Mutating a minibinder against an archaeal HIT domain-containing protein

A surface that mixes nonpolar side chains with charged and polar ones poses a chemical problem: covering it displaces water from both kinds, and any polar group that loses its water needs a new partner. The target here, a HIT domain-containing protein from Archaea, presents such a surface, spread over helices, a strand and loops. The binder is a minibinder of 76 residues. All structures and binding changes below are computed, not measured in the lab.

Target sequence: MMACVVCDKIKEKKALIVYEDVNLIAILPSKPAAVGHIKIMPKQHSSKLEELGDELVQDLFFLANFSSASVFEALQAHGTNIILNESDNHLAIDVIPRKENDGLDFMWKPKQLTPEEMDSVHNSIKDKAFVIGKVEQEQKEPAQEAEPVEAAEEKKEEIIKIPEEEKTNYLIKQLTDKIP

Starting binder sequence: GMRRLRRLMALRREFRRRAQEVFGRNVFTGILANMRRGRYLFLIVDEDGDVYAIPVRADSPEEAFRRAIRILERYR

Structure prediction before any mutation:
């Protein structure tokens, strides 16, 4: 008796494969949560994310992100859910496109979190995207490559080191500044 | 499709390799993308926990990776 049903399915290749390389596989599950549901897994058996090497973890999440963008565009979804599932003895990331009235609703009871807990989590996730050496306009310049080369040579700030203060809790700082 | 995913994963691996050449072998790499606006932010975290970012404007994620890789090549 095999200890992992998922490993058996991967070895037998009985699933509809969307992507596969030496370490990773992405399939269309036979019982999807929604049209376009993709399940992404490492081929090696692992039940916990921390059991994987750093490079494999990074590739796993990149594949999840690329898959999410692909189904979002292909199915004109209103959004996607990317869910790390460690509960099935074989780690997986589920990418689930969402649409209005797709029949999915909350299948869990909300947890009670304090405002501080909510802000802490929120800031840990959003700090990096929010204030990274934010500069000029984020507008895209149509088809010009020339001058960036000159500026890049002179300014190695095209690779921007994020200050320690901005790595953490930007929203927490905003909230504390607003405490009466 | 499957061919695009393979191309993107190959570019991702090349980006990581170049980042390792500049920042050390034990780096964590990430990307934030707004594909509608063509804005990408490549993130590199070195083993000391310092975070670096490469803002890129591009018409596709493939082009964005190539630009980020070219930027890294200048820092060798």

Each trial mutates the parent, meaning the best design so far, and is compared with it. Mutations are always in the binder. The first parent is the starting design, which the model cannot place on the target with any certainty.

Trial 1. Y75->R leaves predicted affinity about where it was. The mutation trades an aromatic ring in the binder's second helix for a long, positively charged side chain. Y75 has no reliable contacts to compare, while R75 rests against target I159, presumably through the nonpolar part of its chain. That contact brings no evident benefit, and the starting design remains the parent.

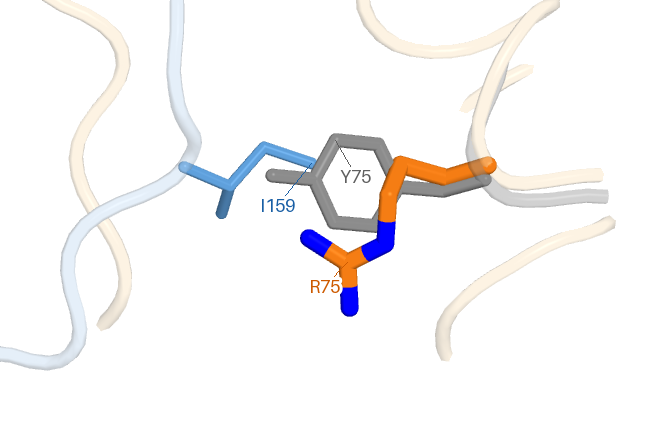
Y75->R near target I159, with the old binder laid onto the new pose, the old side chain in gray, the new one in orange and the target residue in blue. Here and below, any dashes link polar atoms that lie close in one sampled model; the text goes by what most predictions agree on, which may be fewer bonds.

Trial 2. T29->V is expected neither to help nor to hurt. Valine keeps the branched shape of threonine in the binder's first strand but replaces the hydroxyl with a methyl group. Neither version settles into a dependable position on the target, so there are no contacts to interpret. T29 stays.

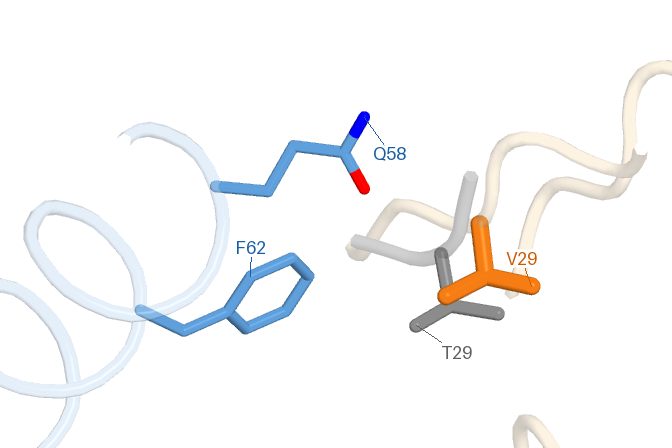
T29->V in the binder, shown with target Q58 and F62.

Trial 3. With T29->N, the prediction is again essentially unchanged. Asparagine keeps the position polar, offering an amide and giving up the branch next to the backbone. The binder's placement is still uncertain, so the result says little about what this position would need in a formed interface. The mutation is dropped.

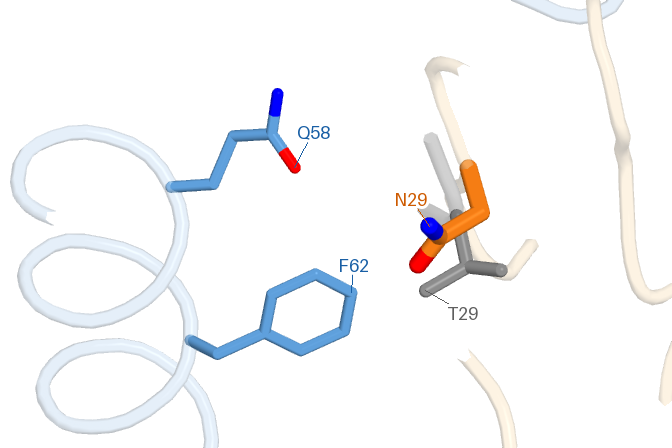
T29->N in the binder, shown with target Q58 and F62.

Trial 4. L43->V makes the design about as likely to bind as the parent, by the model. The side chain, in the binder's second strand, becomes shorter and takes on a branching pattern that generally suits strands. No trustworthy binding mode appears with either residue, and L43 is retained.

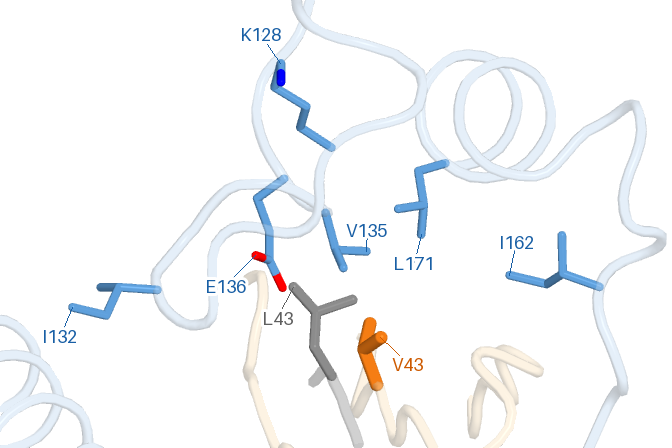
L43->V, with target K128, I132, V135, E136, I162 and L171 drawn.

Trial 5. F28->L/R74->K brings no appreciable predicted gain or loss. Both mutations are conservative: position 28 in the first strand stays hydrophobic without its ring, and position 74 in the second helix stays positive. The complex remains too uncertain to assign partners to either residue, and neither mutation is kept.

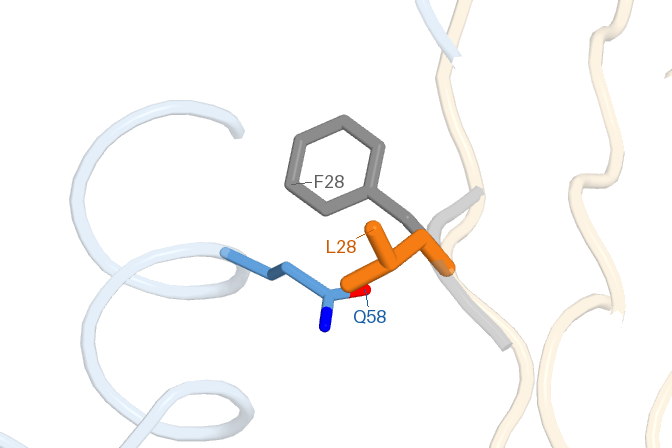
F28->L in the binder, shown with target Q58.

Trial 6. R12->F produces a large predicted gain. With arginine at this position in the first helix, the binder has no settled placement. With phenylalanine it has one, and the ring lies against target Q58 and F62. A likely reason is that phenylalanine can cover the aromatic face of target F62 and the methylenes of Q58, whereas arginine would bring a charge that is costly to bury. Since this is the only mutation, the gain belongs to it, and the F12 design becomes the parent.

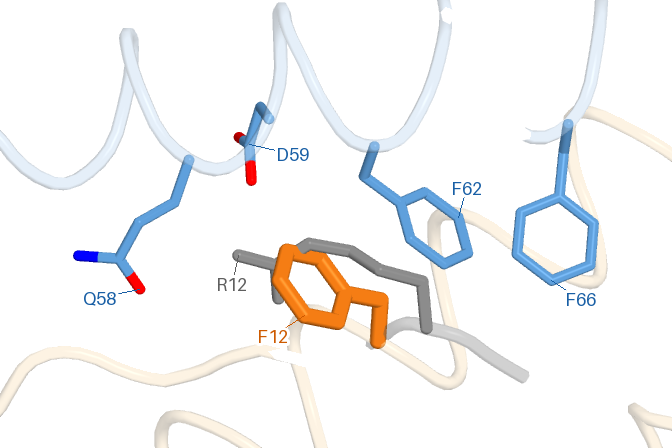
R12->F, with target Q58, D59, F62 and F66 drawn.

Trial 7. Predicted affinity falls sharply with M9->A/V51->E. In the parent, M9 reaches from the first helix to target Y19, D59, F62 and L63. Binder V51, in the third strand, sits against target I132 and I162 and shares a main-chain hydrogen bond with I162. After the mutations, the model no longer places the binder reliably. Alanine probably leaves a hollow where methionine was, and glutamate would put a charge beside the isoleucines. Either could be responsible, and the trial does not separate them. Both are discarded.

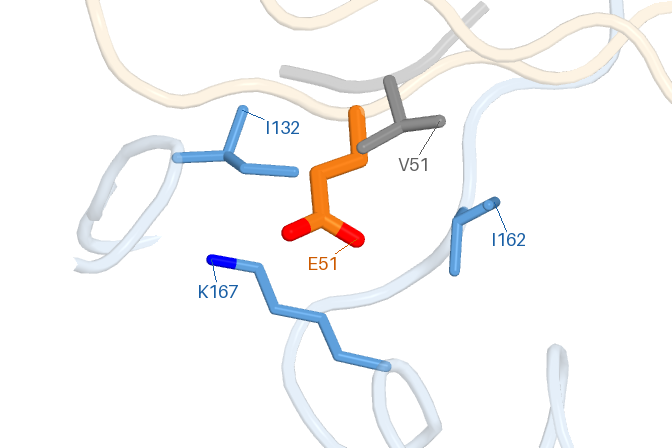
V51->E, with target I132, I162 and K167 drawn.

Trial 8. R6->P/P61->Q is expected to hurt. Binder R6, in the first helix, lies against target Y19 and hydrogen bonds to the backbone of target E20; proline keeps only the Y19 contact. In the second helix, binder P61 rests on target F66, whereas glutamine only grazes target F62 and F66. The binder also shifts, and its M2 loses contact with target Y19. Proline lacks a backbone NH and may distort the first helix, while glutamine may be too polar for its aromatic neighbours, but their shares of the loss are unknown. The parent stands.

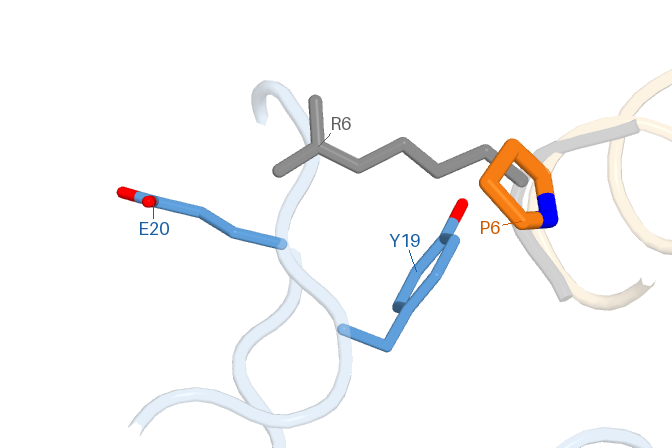
R6->P, shown with target Y19 and E20.

Trial 9. R16->H/V45->I makes the design far less likely to bind, by the model. In the parent, R16 in the first helix lies along target E55 and forms salt bridges with target E55 and D59. Binder V45, in the second strand, makes only glancing contact with target G133. The mutant has no well-defined position on the target. Histidine is shorter than arginine and mostly neutral, so the lost charge pairing is the more plausible cause, although a contribution from the bulkier isoleucine cannot be excluded. Neither mutation is carried forward.

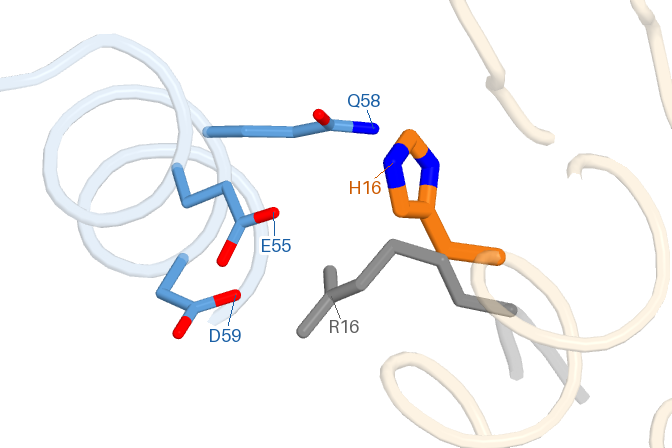
R16->H, with target E55, Q58 and D59 drawn.

Trial 10. F28->R is roughly neutral for predicted affinity. The phenylalanine in the first strand leans on target Q58. Arginine instead forms a salt bridge with target D54 and hydrogen bonds to the backbone of target T176 and D177, and binder R74 gains a salt bridge with target E158. These polar contacts may only repay the lost packing and the cost of removing water from charged groups. New contacts alone do not establish an improvement, and F28 stays.

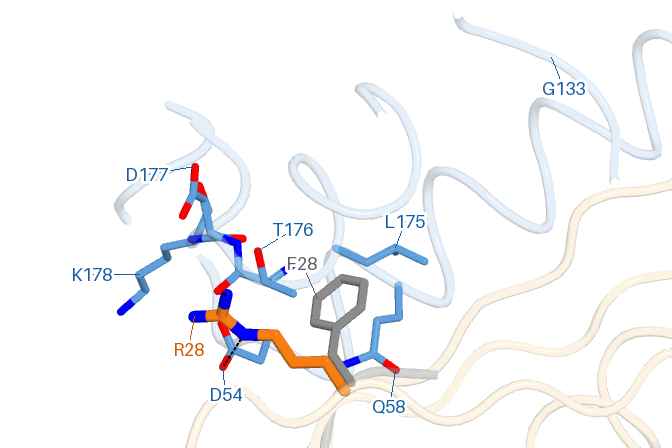
F28->R, with target residues including D54, Q58, T176 and D177.

Trial 11. I31->V/A33->F is expected to enhance affinity. Both positions lie in the first strand. Binder A33 has no consistent partner, while F33 reaches target N65 and F66. Binder I31 touches target F62, while V31 instead uses its backbone to hydrogen bond with target N65. The binder repositions, with its R16 gaining a hydrogen bond to the backbone of target E55 and its M35 meeting target A69. The ring plausibly covers surface that alanine cannot reach, and the smaller valine may let the strand settle differently. The credit goes to the pair, and both join F12 in the new parent.

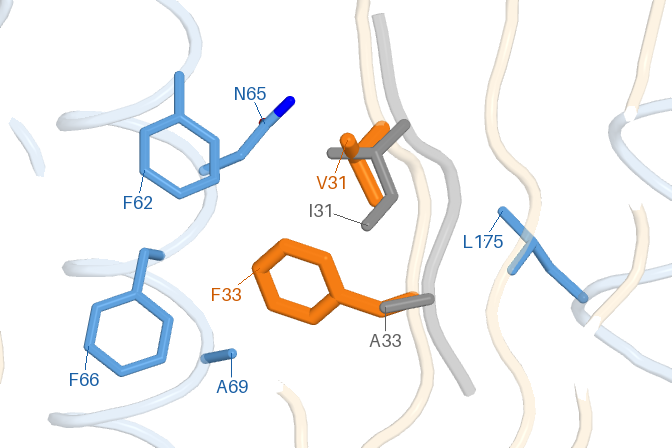
I31->V/A33->F, with target F62, N65, F66, A69 and L175 drawn.

Trial 12. T29->S gives a large predicted loss. In this parent, T29 hydrogen bonds to target Q58 through both its backbone and its side chain. Serine keeps only the backbone bond, despite having a hydroxyl of its own. Binder R16 exchanges its bond to the target E55 backbone for one to Q58, and added contacts from binder L5 to target L63 and binder V31 to target F62 do not compensate. Threonine's methyl group may orient the hydroxyl and steady the strand. The neutral results for valine and asparagine probably reflect an earlier parent with no settled interface to lose. T29 is retained.

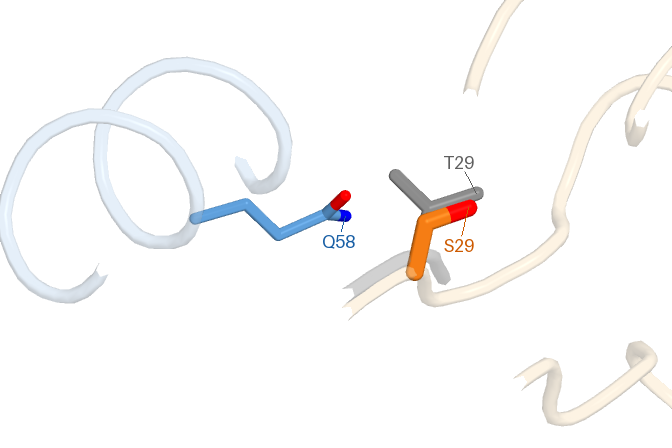
T29->S in the binder, shown with target Q58.

Trial 13. Q20->R is expected to reduce affinity. Binder Q20, in the first helix, hydrogen bonds to target E55, and arginine replaces that bond with packing and a salt bridge to the same glutamate. However, binder R16, about a helical turn away, loses both its salt bridge to E55 and its bond to that residue's backbone. The arginines appear to compete for one acid, so the added charge displaces an existing interaction. The parent keeps Q20.

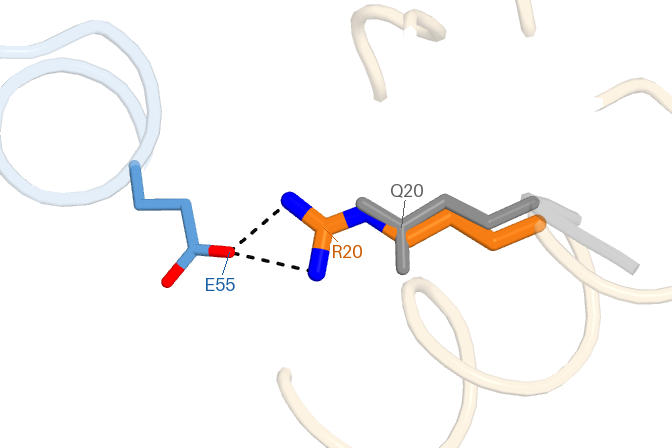
Q20->R in the binder, shown with target E55.

Trial 14. With T29->H, predicted affinity falls steeply. Both the backbone and side-chain hydrogen bonds to target Q58 disappear, and histidine finds no lasting partner. The binder moves: its R4 pairs with target E73, and its M9 and F12 reach target F66. Meanwhile, binder R16 loses its salt bridge to target E55, and binder F28 and F33 leave target Q58 and F66, respectively. The imidazole ring probably cannot reproduce threonine's compact bonding geometry. Taken with serine, this suggests that shape matters here as well as polarity once the interface has formed. The mutation is discarded.

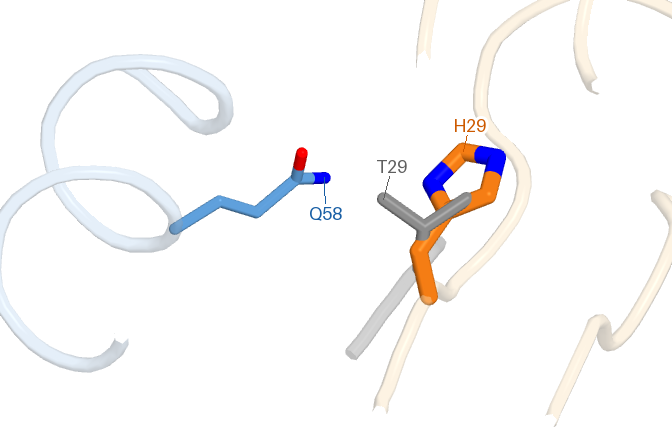
T29->H in the binder, shown with target Q58.

Trial 15. Predicted affinity rises with L5->F. Leucine, early in the first helix, already touches target V18, Y19 and F66. Phenylalanine preserves those contacts and extends to target L63 and S67. The larger, flat side chain seems to fill the mostly nonpolar space between the target's strand and helix more completely. The mutation is kept.

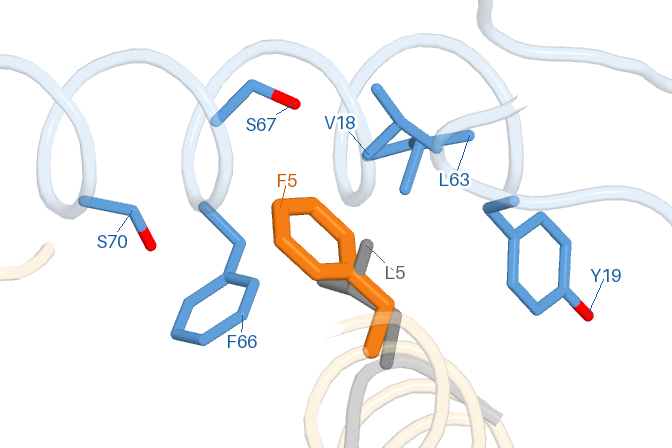
L5->F, with target V18, Y19, L63, F66, S67 and S70 drawn.

The best design overall is the product of trial 15, carrying L5->F/R12->F/I31->V/A33->F. By the model, it is far more likely to bind than the starting design, and its interface is predicted with confidence.

Final binder sequence: GMRRFRRLMALFREFRRRAQEVFGRNVFTGVLFNMRRGRYLFLIVDEDGDVYAIPVRADSPEEAFRRAIRILERYR

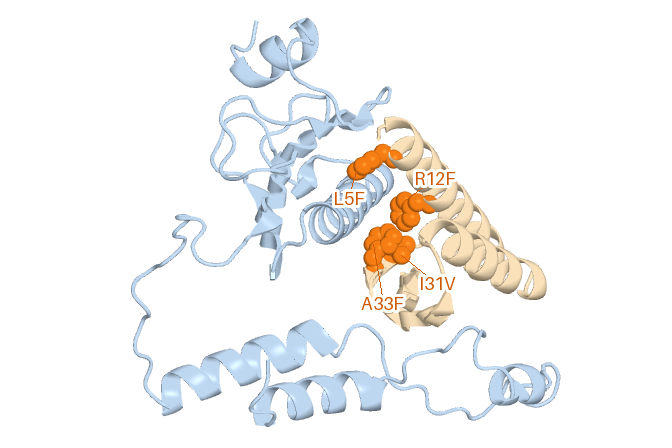
The whole final complex, with the target in pale blue, the binder in pale orange and the side chains that differ from the start as orange spheres.

The predictions favor a binder that covers the target's hydrophobic patch of V18, Y19, F62, L63 and F66 with large nonpolar side chains. The binder's first helix supplies F5, L8, M9 and F12, and its first strand adds F33. The evidence for phenylalanine is clearest at positions 12 and 5, where it is tested alone; F33 is supported only together with V31.

Beside that patch, the predictions favor carefully placed polar groups: arginine at binder position 16 for target E55 and D59, a neutral glutamine at 20 for target E55, and threonine at 29 for target Q58. The modelled interface also extends to a target loop, where binder V51 and A53 pair their backbones with target I162 and I160, and binder Y52 and I54 cover target I159. Nonpolar or aromatic strand residues appear to suit this region, though no trial tests one alone.

The predictions argue against serine or histidine at binder position 29 and against a competing arginine at 20. Less certainly, because the mutations come in pairs, they discourage shrinking M9, placing a charge at 51, putting proline at 6 and replacing R16 with histidine. Adding salt bridges brings no predicted benefit in these trials, whereas every predicted gain includes a new aromatic ring on the target's hydrophobic patch.